Nanobody design against the molybdopterin synthase sulfur carrier subunit

The target was the Phlebotomus molybdopterin synthase sulfur carrier subunit: MSDRVQVKVLFFAKCREIAGVSSVLYCVPPRVDRHLLVDEICDKFGFGNIRENLIVAINEQYCSAEAGGVLEIKEGDEIALIPPISGG

The starting nanobody, numbered sequentially along its chain like the target: QVQLVEYGGGSVQAGGYLRLSCVASGSISSINLLGWYRQAPGKERELVASIFRDDSTEYADSVKGRFTISRDNAKNTVYLQMNSLKPEDTAVYYCAAFLFSEDSSDYWGQGTQVTVSS

All structures here were modelled, and every verdict on binding is a prediction drawn from those models, not a measurement.

Variant 1. F98Y added a hydroxyl to the binder's Phe98, a CDR3 residue that lay against the target's Phe12 and Ile82. The F98Y form was predicted to perform worse than the starting design, which remained the current lead. The model could not place the variant reliably, so there were no new contacts to inspect. A hydroxyl is costly to bury without a hydrogen-bond partner, and these two nonpolar side chains probably offered none.

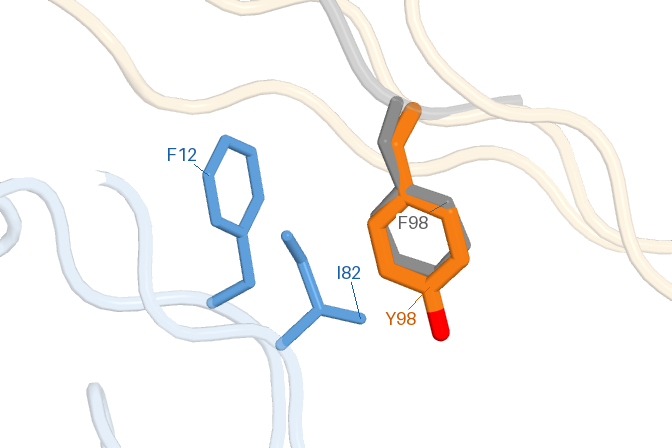
F98Y beside the target's Phe12 and Ile82, with the old side chain in gray, the new one in orange and target residues in blue. Throughout, dashed lines are the polar contacts of just the one model drawn; some don't hold up in repeat predictions, and the text doesn't count them.

Variant 2. F52I put a branched aliphatic side chain in place of CDR2's Phe52, which rested on the target's Ile55 and Tyr62. With this edit, predicted binding appeared enhanced, and the variant became the current lead. Ile52 lay along the target loop formed by Glu60, Gln61 and Tyr62. The binder's Leu33 also reached Tyr62 and its Ser50 gained hydrogen bonds to that residue, although its Glu58 lost one. Removing the ring may have let the neighbouring binder residues settle more closely around the tyrosine.

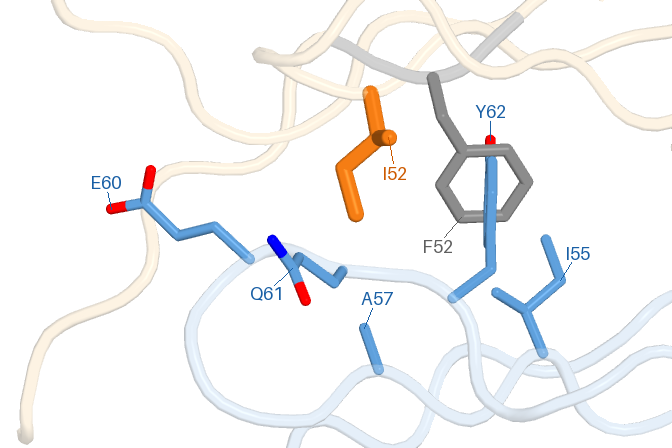
F52I with the target's Ile55, Ala57, Glu60, Gln61 and Tyr62.

Variant 3. I52W placed the largest aromatic side chain where the binder's Ile52 met the target's Glu60, Gln61 and Tyr62. The model indicated that introducing it would weaken binding, so Ile52 stayed. Trp52 touched the target's Ile55, Ala57, Glu60 and Tyr62, and the binder's Asp103 gained a hydrogen bond to the target's Ser22. However, the binder's Leu33 and Ser50 each lost an interaction with Tyr62, and its Tyr37 lost a hydrogen bond to the backbone of the target's Pro83. The indole seemed to make its own contacts at the expense of others.

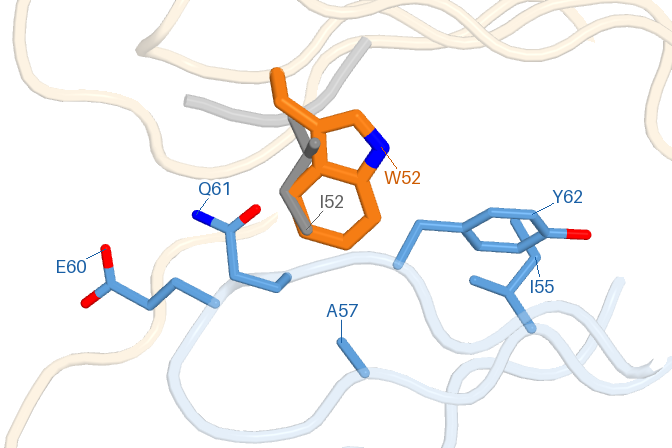
I52W with the target's Ile55, Ala57, Glu60, Gln61 and Tyr62.

Variant 4. E58N shortened and neutralized the binder's Glu58, a CDR2 residue lying against the target's Tyr62. In the prediction, the E58N form fell behind the current lead and was dropped. Asn58 still touched Tyr62, and the only interaction lost was a distant hydrogen bond from the binder's Asp106 to the backbone of the target's Ala13. The local contacts did not explain the decline.

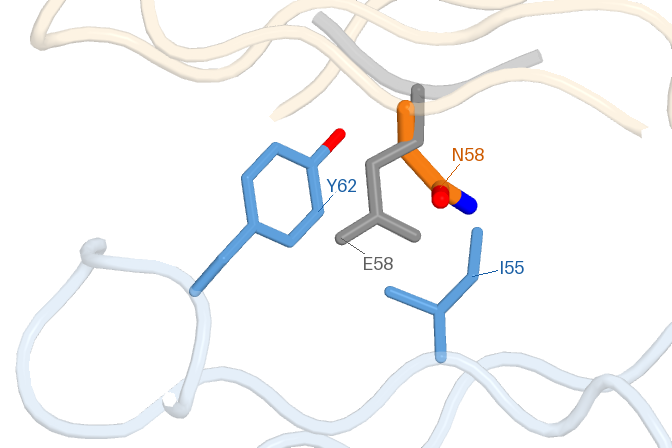
E58N with the target's Ile55 and Tyr62.

Variant 5. F100H+D103K changed two CDR3 residues. The binder's Phe100 had nestled among the target's Leu10, Phe12, Ala57, Glu60, Ala80 and Ile82, while its Asp103 only grazed the target's Ser22. With both edits present, modelled binding appeared greatly diminished, and neither was kept. No dependable bound arrangement emerged. A smaller, more polar histidine would be expected to suit that largely hydrophobic patch poorly, but the charge reversal at position 103 could also have contributed.

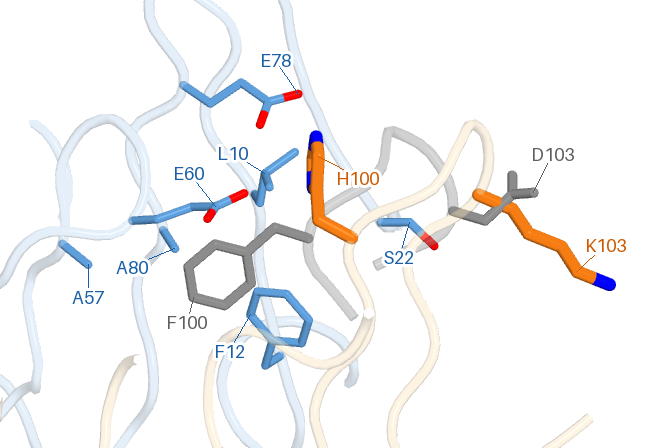
F100H+D103K laid onto the earlier design's pose, with target residues including Leu10, Phe12, Ser22, Ala57 and Glu60.

Variant 6. S105N substituted an amide for CDR3's Ser105, which had only a glancing contact with the target's Phe12. Introducing it was predicted to weaken binding severely, and the current lead stood. The model no longer settled on a convincing complex. So slight an original contact could not account for this; an effect on the shape of CDR3 was possible but was not demonstrated.

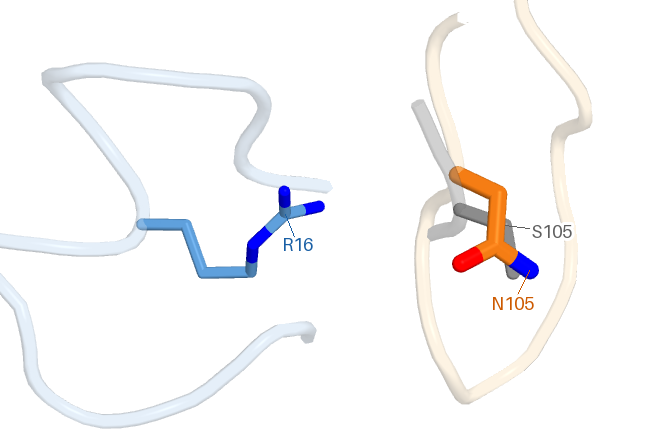
S105N near the target's Arg16.

Variant 7. R53G removed the side chain of CDR2's Arg53, which lay against the target's Glu60 and formed a salt bridge with it. The R53G form performed worse than the current lead in the model, so the arginine was retained. Gly53 made no lasting contact with the target. The binder's Leu33, Ile52 and Asp106 also lost interactions with the target's Tyr62, Gln61 and Ala13, respectively. Losing the charge pair was the likeliest cause, perhaps compounded by the flexibility that glycine gives a loop.

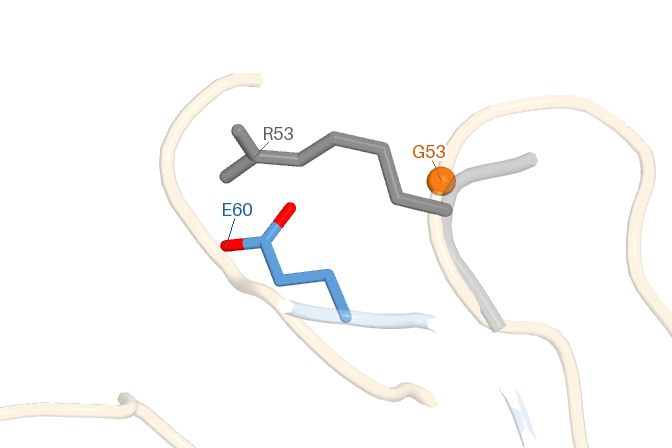
R53G with the target's Glu60.

Variant 8. D54N+F100Q introduced two amides. CDR2's Asp54 had brushed the target's Glu60 and Gln61, and CDR3's Phe100 had covered the patch around the target's Leu10, Phe12, Ala80 and Ile82. In the presence of this pair, predicted binding dropped sharply, and both edits were discarded. The variant could not be positioned with confidence. As in variant 5, a polar replacement for Phe100 was the natural suspect, since it gave up a broad nonpolar surface, but neither variant tested that position alone.

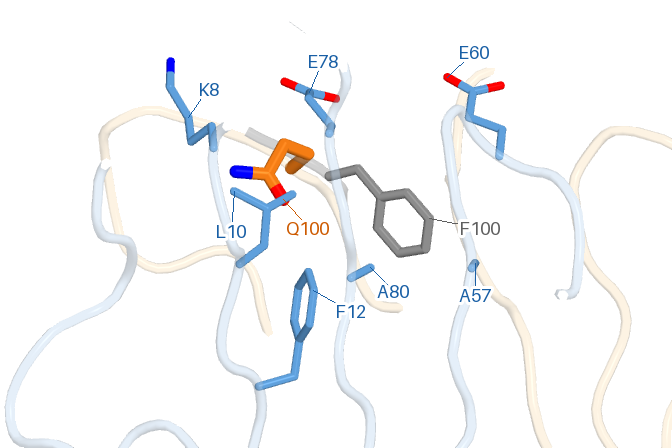
F100Q laid onto the earlier design's pose, with target residues including Leu10, Phe12, Ala57, Glu60 and Ala80.

Variant 9. I52M exchanged the binder's Ile52, still alongside the target's Glu60, Gln61 and Tyr62, for an unbranched side chain. The calculation suggested that binding would improve, and this variant became the current lead. Met52 kept the contacts with Glu60 and Tyr62 but not the one with Gln61, and nothing was gained elsewhere. The contacts therefore gave no clear reason, although a flexible methionine may have fitted the loop with less strain.

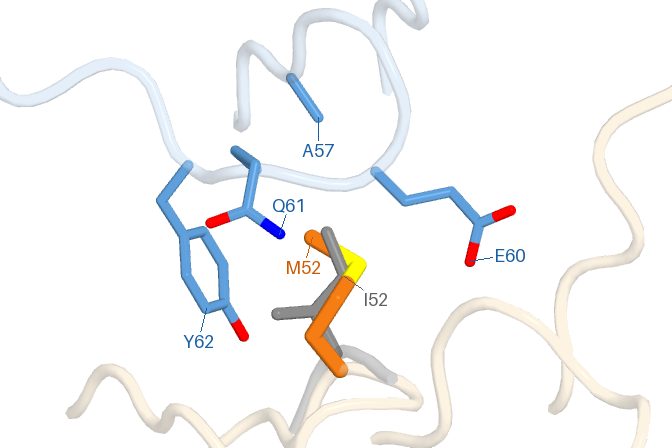
I52M with the target's Ala57, Glu60, Gln61 and Tyr62.

Variant 10. L33Y+S104D altered CDR1 and CDR3 together. The binder's Leu33 had touched the target's Ile55, Tyr62 and Ile82. Its Ser104 had sat against the target's Phe12, hydrogen-bonding to the backbone of Phe11 and Ser22 and, through its own backbone, to Arg16. The doubly edited form was predicted to perform far worse than the current lead and was set aside. It yielded no trustworthy complex. Tyrosine may have crowded the leucine's nonpolar site, or aspartate, which cannot donate a hydrogen bond as serine's hydroxyl does, may have disrupted the polar network. The two effects could not be separated.

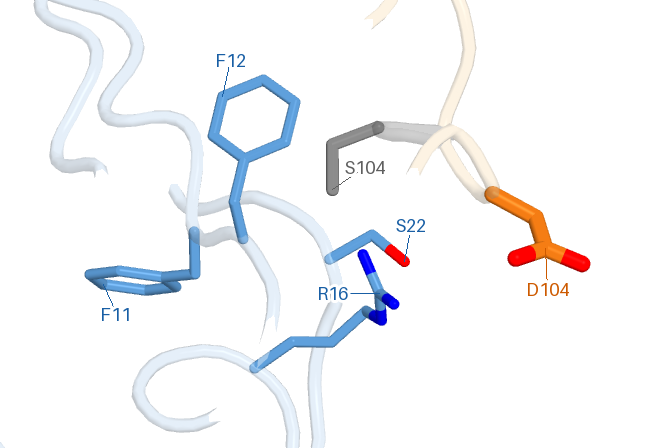
S104D laid onto the earlier design's pose, with the target's Phe11, Phe12, Arg16 and Ser22.

Variant 11. D106F replaced CDR3's Asp106, which formed a salt bridge with the target's helical Arg16, touched Ala13 and hydrogen-bonded to that alanine's backbone. With phenylalanine there, computed binding appeared much diminished, so Asp106 stayed. The binding geometry became uncertain. A phenyl ring can supply neither the negative charge nor the hydrogen-bond acceptor, which probably explained the loss.

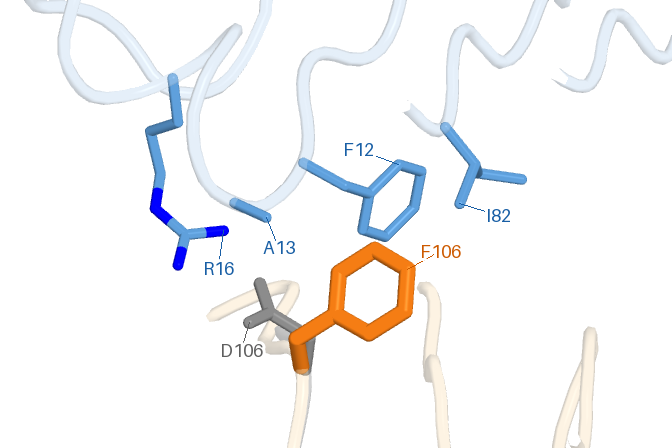
D106F laid onto the earlier design's pose, with the target's Phe12, Ala13, Arg16 and Ile82.

Variant 12. E102W replaced CDR3's Glu102, which lay against the target's Lys8 in a salt bridge and used its backbone to hydrogen-bond with the target's Ser23. Introducing the tryptophan was expected from the model to weaken binding greatly, and the edit was not carried forward. No reliable placement was found. The edit removed the lysine's charge partner, and its bulk may also have pushed the loop away from the strand carrying Ser23.

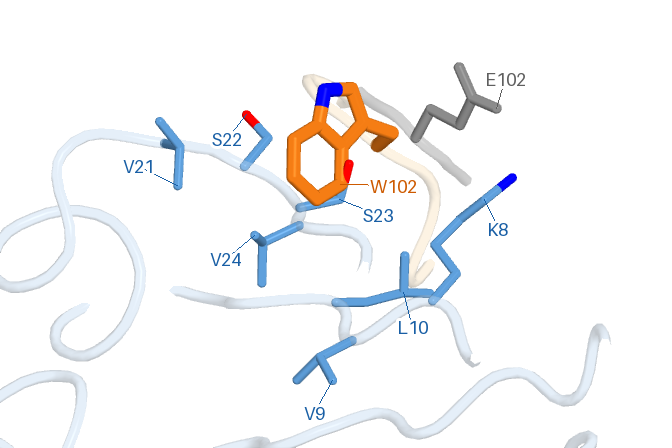
E102W laid onto the earlier design's pose, with target residues including Lys8, Leu10, Ser22 and Ser23.

Variant 13. M52Y put a phenol ring in place of the binder's Met52, which contacted the target's Glu60 and Tyr62. The M52Y form came out far below the current lead in the prediction, and methionine was kept. The model gave no well-defined complex. Phenylalanine, tryptophan and tyrosine had each now compared unfavorably with an aliphatic residue here, suggesting that a rigid ring fitted poorly beside this target loop.

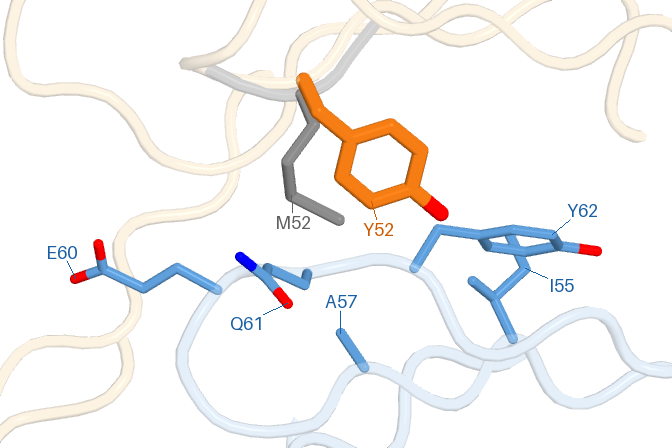
M52Y with the target's Ile55, Ala57, Glu60, Gln61 and Tyr62.

Variant 14. S105E introduced a negative charge at the binder's Ser105, which in the current lead skimmed the target's Phe12 and Arg16. In its presence, predicted binding appeared enhanced, and the variant became the current lead. Glu105 only grazed Phe12 and formed no salt bridge with Arg16. The gains were in the binder's framework: Tyr37 touched the target's Ser86, Arg45 made a backbone-to-backbone hydrogen bond with that serine, and Leu47 met the target's Pro84. Longer-range attraction to Arg16 might have helped, but the local contacts did not explain why glutamate and asparagine fared so differently.

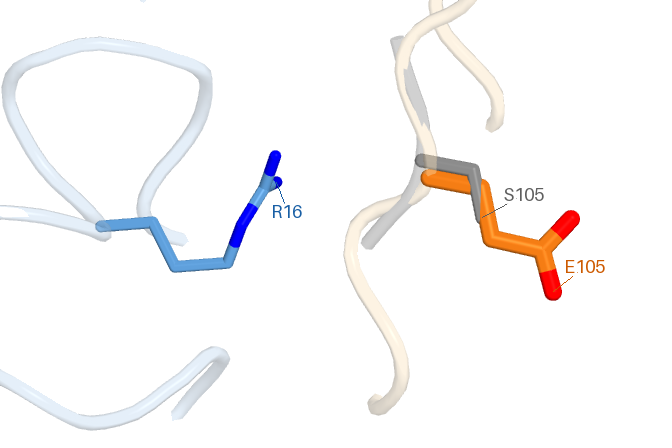
S105E near the target's Arg16.

Variant 15. S50F+S56D changed two CDR2 residues next to the target's Tyr62, to which Ser50 was hydrogen-bonded and against which Ser56 rested. Introducing the pair was predicted to improve binding, and both edits entered the current lead. Phe50 traded the hydrogen bonds for packing against the target's Ile55 and Tyr62, while Asp56 stayed in touch with the tyrosine. The binder's Phe100 picked up a contact with the target's Ala57, whereas its Leu33 left Tyr62 and its Met52 left Glu60. Added nonpolar burial at position 50 was a plausible reason, but neither edit could be credited alone.

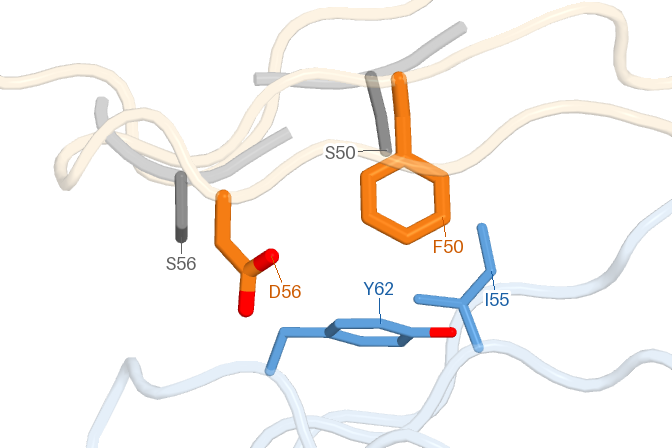
S50F+S56D with the target's Ile55 and Tyr62.

Variant 16. F50G stripped the side chain from the binder's Phe50, which spanned the target's Ile55 and Tyr62. The F50G form was computed to perform far worse than the current lead, so Phe50 remained. Gly50 made only marginal contact with Tyr62. The binder's Asn32 and Met52 gained contacts with the target's Glu60, but its Tyr37, Arg45 and Leu47 lost hydrogen bonds to the backbone of the target's Pro83, Ser86 and Pro84, respectively. The resulting gap probably let the binder shift. This supported a role for the ring, though it did not show how much S50F had contributed relative to serine.

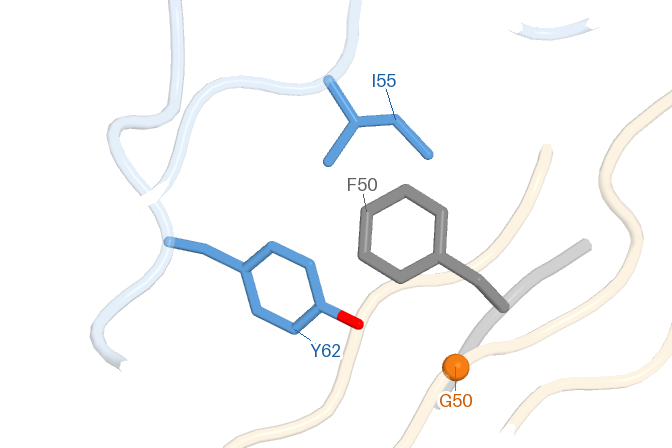
F50G with the target's Ile55 and Tyr62.

Variant 17. L33I moved the branch point of CDR1's Leu33, which bridged the target's Ile55 and Ile82. With the isomer in place, modelled binding appeared diminished, and leucine was retained. Ile33 reached Ile82 but not Ile55, and the binder's Asp56 lost contact with the target's Tyr62. In CDR3, Glu102 and Asp103 rearranged their interactions with the target's Lys8 and Ser22, with both gains and losses. Branching nearer the backbone probably left isoleucine the wrong shape to span both strand residues.

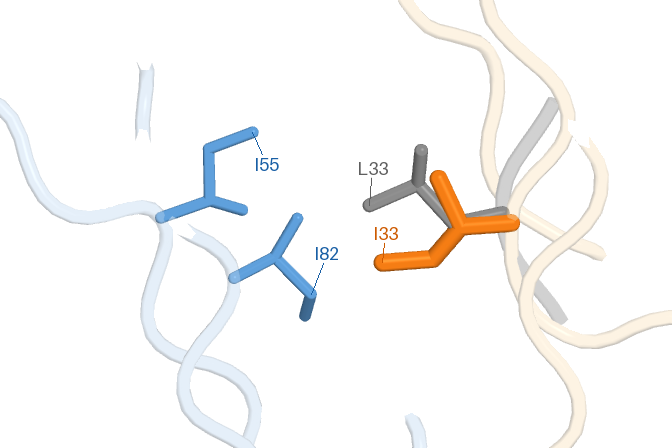
L33I with the target's Ile55 and Ile82.

The best design overall was variant 15, which carried S50F+F52M+S56D+S105E. It was predicted to bind far better than the starting nanobody, and its interface was modelled with confidence.

Its sequence was: QVQLVEYGGGSVQAGGYLRLSCVASGSISSINLLGWYRQAPGKERELVAFIMRDDDTEYADSVKGRFTISRDNAKNTVYLQMNSLKPEDTAVYYCAAFLFSEDSEDYWGQGTQVTVSS

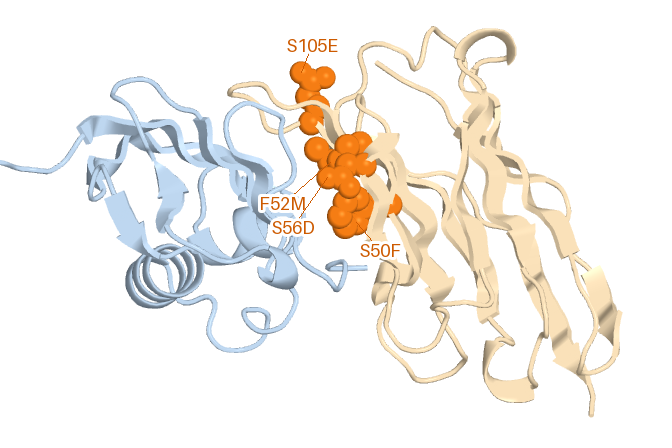
The whole final complex, with the target in pale blue, the binder in pale orange and the side chains that differ from the start as orange spheres.

The predictions favored a nonpolar centre covering the target's Phe12, Ile55, Ala57, Ala80 and Ile82. On the binder, this meant phenylalanine over tyrosine at 98 and leucine over isoleucine at 33. Phenylalanine at 100 also appeared important, although its polar replacements were tested only alongside other edits. Around the target's Tyr62, the preferred combination was an aromatic ring at binder position 50 and a flexible aliphatic chain at 52, accompanied by Asp56 and Glu58.

Around that centre, the models favored complementary charges: the binder's Arg53 with the target's Glu60, Glu102 with the target's Lys8, and Asp106 with the target's Arg16. The binder's small Ser104 supplied hydrogen bonds to the target's Phe11, Arg16 and Ser22, and glutamate was preferred at 105 for reasons that remained unclear. Framework residues Tyr37, Arg45, Leu47 and Trp108 held the target's tail from Pro83 to Gly88, but were never edited. The predictions argued against aromatic rings at 52, glycine at 50, asparagine at 58 or 105, and giving up any of the three salt bridges.